# Side-chain swaps in a minibinder against a bacterial EF-hand protein

The target was an EF-hand domain-containing protein from Pseudonocardiaceae. Its binding site was a mostly helical surface, where alanines and larger hydrophobic residues lay among charged side chains and loops.

Target sequence: MSDQLRLDNITRVFTVFDTDGDGEITWDDFDTKARAIGREFDLDGESPEVQGLIEAYREVWEYICGADVDTDDVVVEAEFREAHTTGRLTTEELLEKWLVVTDRAFELVDRDGDGYLDENEFAAMYRGAGVTDPQVAEIAFAAMDVDGDGRLDLPELRAQVQGLFTATDESEKGARLLVGD

Starting minibinder, 94 residues: LEKLRQYIEELKNAPPEEKLRILYKIIRQMKEDLKNGADPIEMMRLLEELMDVLQRHYEENEANGGKGGMSFHVFFHFMQFLRAIYGRLRKRAQ

Modelled complex:
């Protein structure tokens, strides 16, 4: 296995938050996605589940922008990169906050509480998050469900999120994070 | 393995709008071949070739302003899948 991801780590992390690919991160993007995910599962925007997801997104947003920034601000990749360079943002803290988002989304989506998502639940979550091409959701689910058992648990989803933040052109860095070195 | 080789060849020159359909076929065929006891050494060789093809398509997508049909999310998910399979095959090949 000699192929490696060639992405700049900062660019990769920015791409996690800029799911529309327009080069901008906004609070309205996060808020809209949280509410859209809830609607896919017939949850009102004021429900505890949706509000919990919104709050998790808010913590990410406030960290990216700083505590006193209003919700109208826009963060472009250059500003995001500068904040990393100066040490105001760290990938470790962003990952920690995004894992809370992951947990809240999983709890919202896992309607029967069995600890697993099936393909339909996963696709609905992706639609709410703004991934509207069903083939992308199909590929993502099929790729995550390596054993082909038709379901994903929270540890598998968290591992994918960790991989998004720590993937480099070297698989050894990802392995070191998993081992806890 | 013959179908998997055919799909990989098809992917090499696939237009942007066909890449996702072919990738899905590759995932399914690979899972089926693993269930049927495909030779791990041959499968690992095919996986290495496939990783090269994916890298090229991703680079093309970035060079064409995201219009090459291989977005970062698709590339990432598929590469993670290939790594998992490769690791399992390495254990079986000893």

The structures and binding changes described here were predicted by computation, and none was observed in an experiment. Each variant was built on and compared with the baseline, meaning the best design up to that point. Residues belong to the binder unless identified as the target's.

## Helices 3 and 4 along the target surface

The first swap, M51→A, shortened a helix 3 methionine that had no stable contact with the target. Predicted binding was much stronger, and the variant became the baseline. A51 settled against target G174 and L178, and Y86 also reached that leucine. The smaller side chain probably let the surfaces approach more closely.

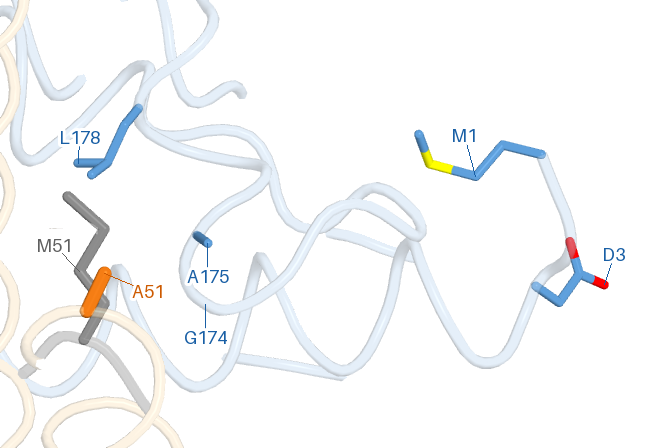
M51→A near target G174 and L178, with the old side chain gray, the new one orange and target residues blue. Each close-up shows one of several predicted models, with close polar atoms joined by dashes; some don't hold up in repeat predictions, and the text doesn't count them.

In helix 4, F76→M replaced a ring that rested on target G163 and L164. Computed binding went down, so F76 stayed. Methionine kept only the leucine contact, and although Q80 and Y86 gained contacts elsewhere, a flexible chain seemed a poorer cover for this patch than a flat ring.

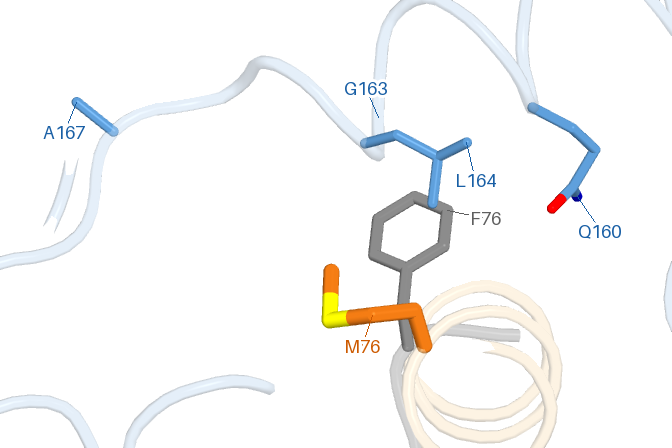
F76→M beside target G163 and L164.

R83→L + R88→V removed two helix 4 arginines. R83 had lain against target L177 and L178, hydrogen-bonding to the former's backbone, while R88 had formed a salt bridge with target D147. Predicted affinity was far lower, and the pair was dropped. L83 touched only target G174, and V88 had no lasting partner. The lost polar interactions were a likely cause, though neither swap was tested alone.

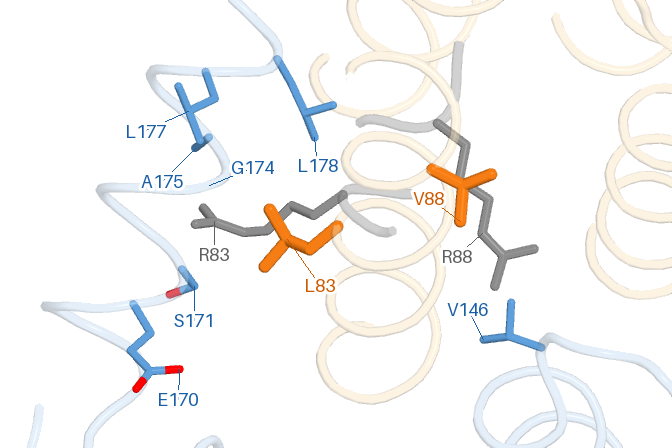
R83→L + R88→V with target V146, G174, L177 and L178.

## Helix 2 and the neighboring face of helix 4

Y24→I exchanged a helix 2 tyrosine that leaned on target E138 and A142. Computed binding was essentially unchanged, and the baseline kept Y24. Isoleucine met target Q135, E138 and I139, while R28 gained a salt bridge to target E138, perhaps making up for the missing ring.

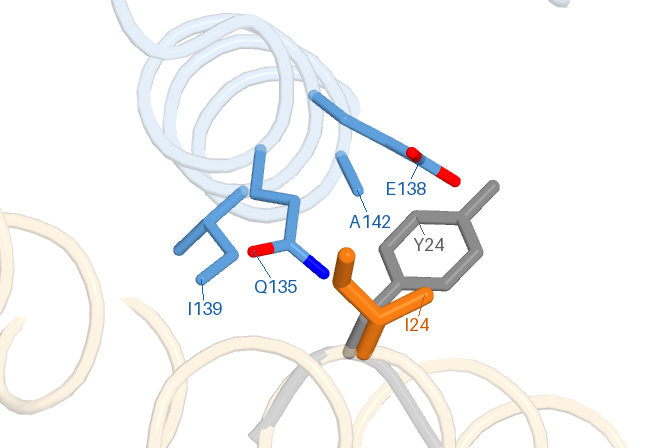
Y24→I among target Q135, E138, I139 and A142.

One turn away, L20→S altered a leucine in contact with target Q135 and I139. The swap was predicted to diminish binding sharply and was discarded. Serine touched only the glutamine, and Y24 lost target E138. A small polar group probably could not supply the hydrophobic bulk that seated this helix.

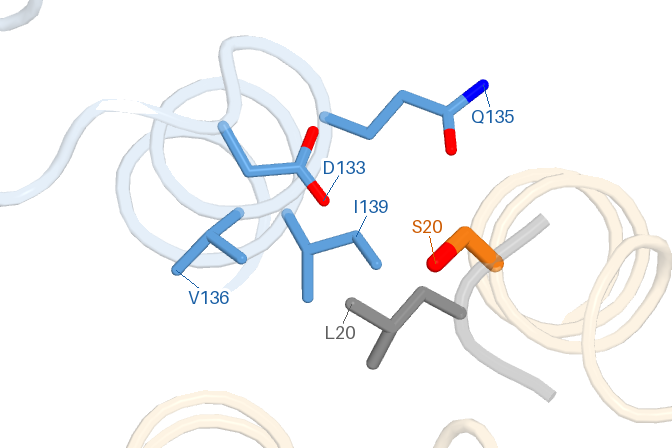
L20→S near target Q135 and I139.

F76→R put a charge in place of the ring covering target G163 and L164. Predicted binding was much weaker, and phenylalanine was retained. No reliable bound arrangement emerged, so new contacts could not be read, but burying a charge on a nonpolar patch would plausibly be costly.

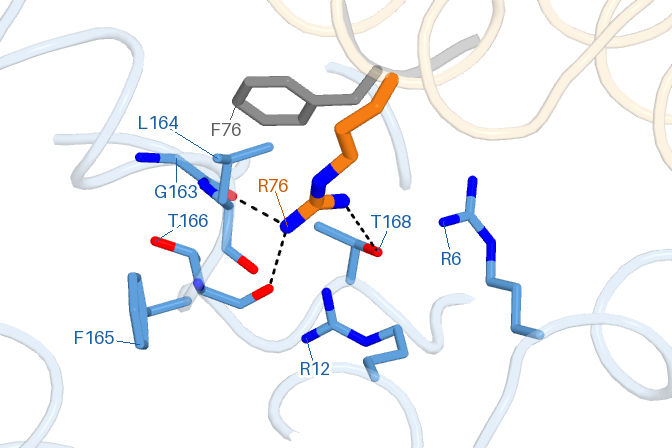
F76→R with target R12, G163 and L164.

R21→E reversed the charge of a helix 2 residue that only grazed target Q135. This was computed to be unfavorable and was not kept. Glutamate made the same marginal contact, leaving the decline unexplained.

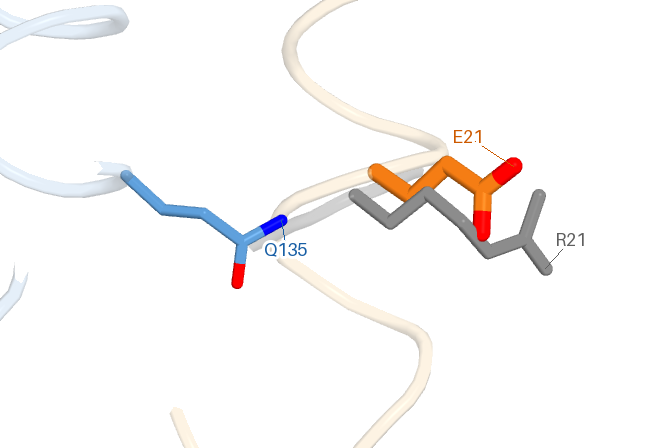
R21→E beside target Q135.

On helix 4, H77→R lengthened a side chain that sat against target A140. Predicted affinity was lower, so histidine remained. Arginine reached target M144 and hydrogen-bonded to both the side chain and backbone of target Q160, while A84 lost target V146. The new bonds may not have repaid the cost of accommodating a long, charged group.

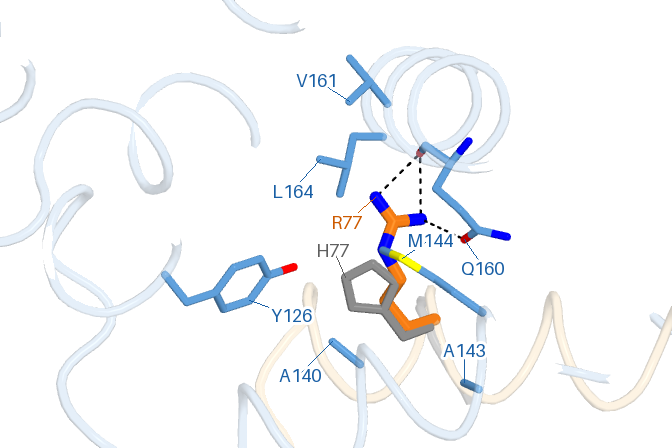
H77→R among target A140, M144 and Q160.

## Polar and nonpolar contacts on helices 2 and 3

Q55→M replaced a helix 3 glutamine that touched target K173 and G174 and hydrogen-bonded to the glycine's backbone. Computed binding went down, and the swap was set aside. Methionine rested on target L177 instead, suggesting that a polar interaction was worth more here than a greasy contact.

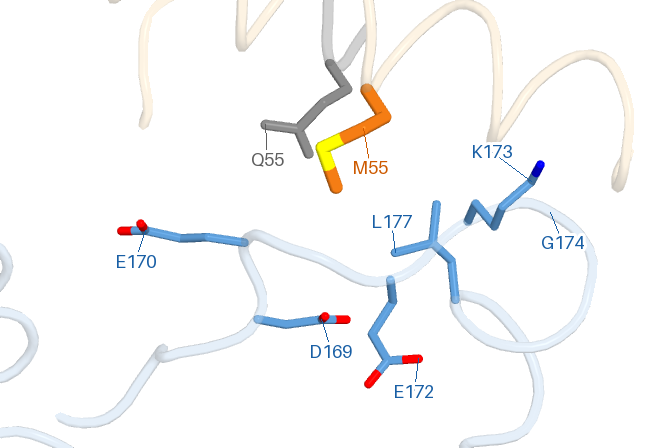
Q55→M near target K173, G174 and L177.

R21→Y introduced a ring where arginine had brushed target Q135. With predicted binding weaker, R21 stayed. Tyrosine also barely reached the glutamine, so the contacts again offered no explanation.

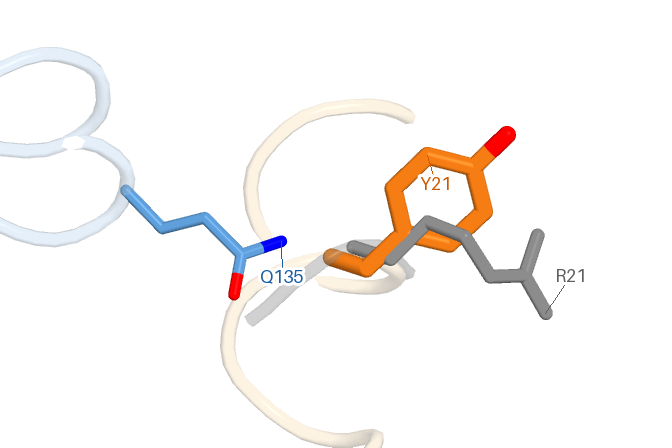
R21→Y beside target Q135.

L20→V trimmed the leucine lying on target Q135 and I139. It was predicted to diminish binding and was not adopted. Valine kept both partners, and contacts shifted elsewhere, including a new salt bridge from D52 to target R176. Taken with the serine result, this suggested that leucine's reach mattered as well as its hydrophobicity.

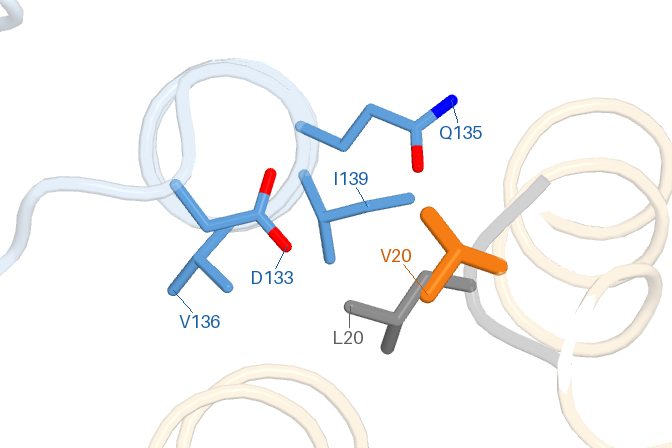
L20→V near target Q135 and I139.

Q55→E + F78→M changed both the glutamine beside target K173 and G174 and a helix 4 phenylalanine that skimmed target I139. Predicted affinity was higher, and both swaps entered the baseline. E55 and D52 formed salt bridges with target R176, which E48 and A51 also contacted. M78 remained peripheral, and L20 lost target I139. Charge pairing around the arginine was the likeliest benefit, although the two swaps were not separated.

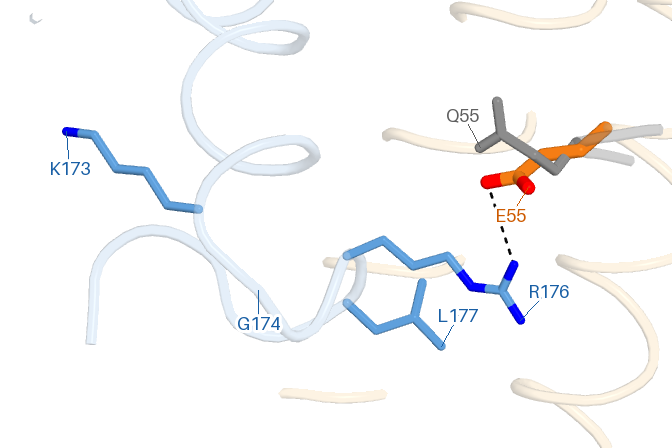
Q55→E with target K173, G174 and R176.

Y24→I was tried on this new baseline, where tyrosine touched target E138, I139 and A142. Computed binding held about level, so tyrosine stayed. The binder shifted, placing I24 on target Q135, E138 and I139. Gains by L20, L23 and R28 along helix 2 may have balanced helix 3's lost contacts with target R176 and L177.

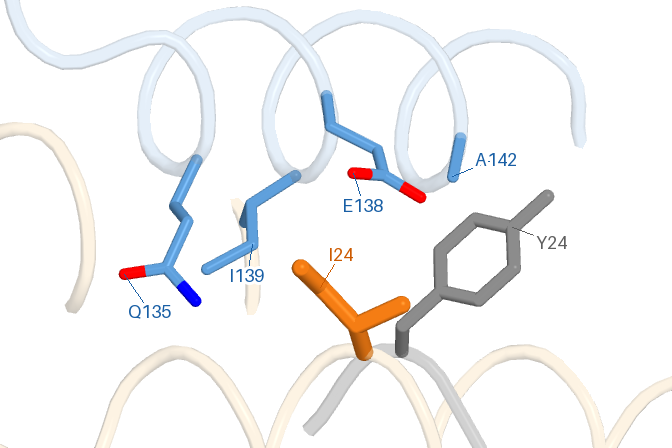
Y24→I beside target Q135, E138, I139 and A142.

## The N-terminal part of helix 4

R21→W + H77→L replaced the arginine at the edge of target Q135 and the histidine that, in this baseline, touched target A140 and hydrogen-bonded to target Y126. Predicted affinity was about the same, and neither swap was carried forward. W21 hardly met the target, while L77 lay on target A140 and M144. Nonpolar packing may have substituted for the hydrogen bond, or the swaps may have offset each other.

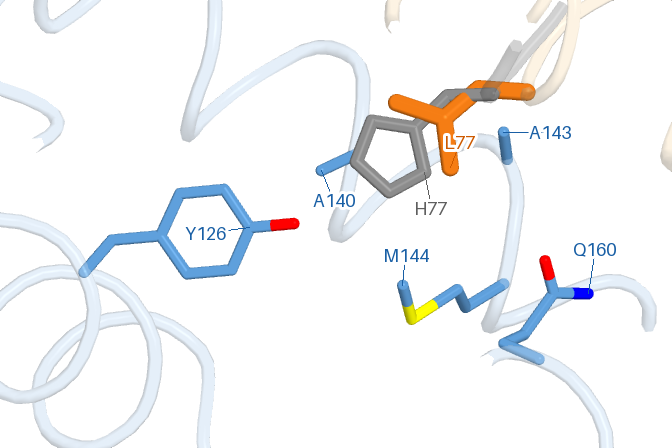
H77→L among target Y126, A140 and M144.

H73→L changed a histidine that made only glancing contact with target V131 and V136. The swap was predicted to boost binding and joined the baseline. Leucine nestled against both valines, and D52 gained a salt bridge to target K173. An aliphatic side chain probably matched this hydrophobic patch better than a polar ring.

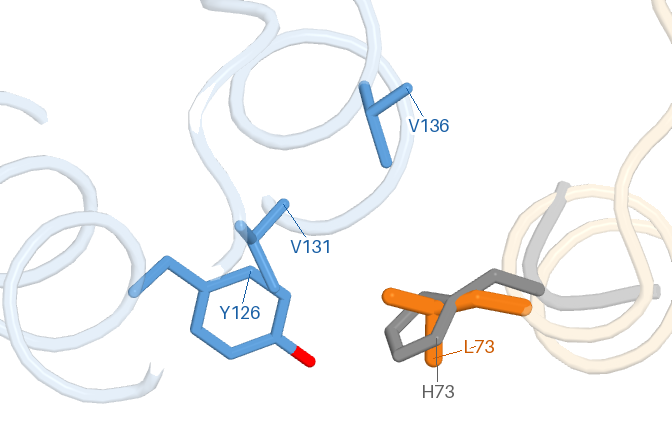
H73→L beside target V131 and V136.

## Around the target's C-terminal segment

Y24→I + E55→M removed the ring on target E138, I139 and A142, along with a glutamate that paired with target R176 but lay near the like-charged target E170. Computed binding went down, leaving the baseline as it was. I24 met target Q135, E138 and I139, and M55 touched target K173. Because Y24→I alone had been neutral on earlier baselines, the lost salt bridge was the more likely cause.

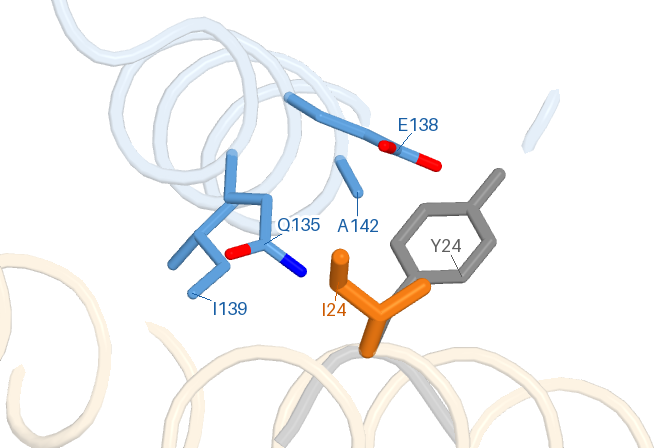
Y24→I with target Q135, E138, I139 and A142.

R90→E reversed a charge near the end of helix 4, where arginine rested on target L178. Predicted binding scarcely moved, and R90 was kept. Glutamate found no steady partner and R83 lost target V179, suggesting that these outer contacts contributed little.

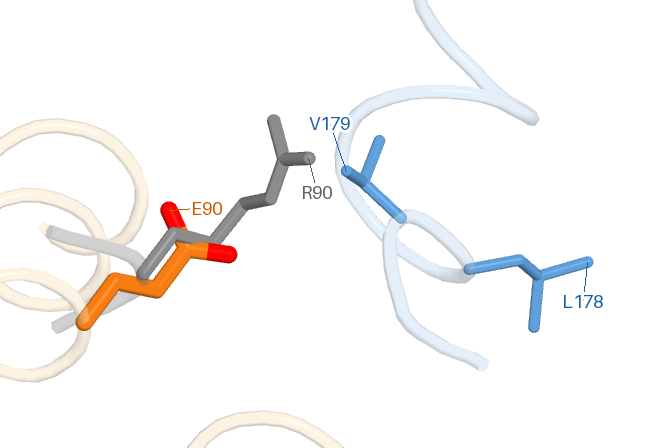
R90→E near target L178 and V179.

E48→Y + Q80→H altered a helix 3 glutamate lightly touching target G174, R176 and L177, and a helix 4 glutamine lying against target Q160. The combination was computed to be unfavorable and was dropped. Y48 leaned on target R176 and H80 hydrogen-bonded to target Q160, but D52 lost its salt bridge to target K173 and F72 lost target T15. Those losses may have outweighed the gains, with neither swap identifiable as the cause.

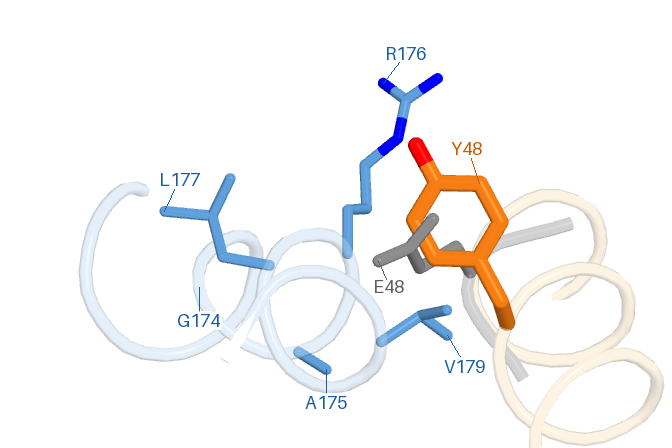
E48→Y near target G174, R176 and L177.

## The interface as a whole

The best design carried M51→A + Q55→E + H73→L + F78→M. Its interface was modelled with confidence, and its predicted binding was far stronger than that of the starting design.

Final sequence: LEKLRQYIEELKNAPPEEKLRILYKIIRQMKEDLKNGADPIEMMRLLEELADVLERHYEENEANGGKGGMSFLVFFHMMQFLRAIYGRLRKRAQ

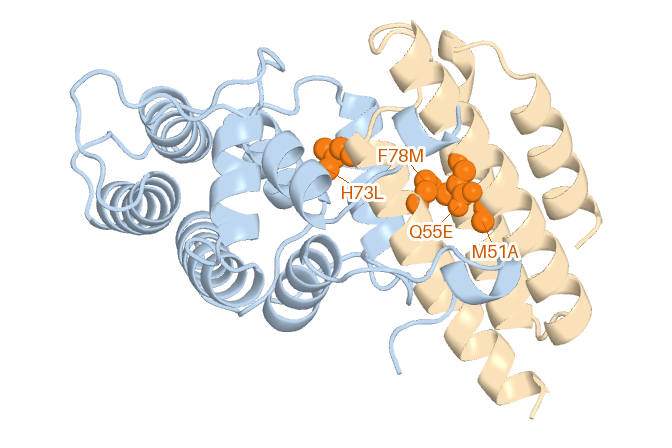
The final complex, with the target pale blue, the binder pale orange and side chains that differ from the start as orange spheres.

The predictions favored nonpolar side chains sized to their patches: a small alanine at 51, an aromatic ring at 76 over target G163 and L164, leucine at 73 against target V131 and V136, and leucine at 20 beside target Q135. Around these, they favored complementary polar groups, with acids at 52 and 55 facing the target's K173 and R176 region, and the R83 and R88 pair reaching the target's C-terminal backbone and D147, respectively.

Isoleucine at 24 and glutamate at 90 were tolerated. The predictions argued against methionine at 51 or 55, a shorter residue at 20, methionine or arginine at 76, arginine at 77, glutamate or tyrosine at 21, tyrosine at 48 combined with histidine at 80, and removing R83 and R88 together.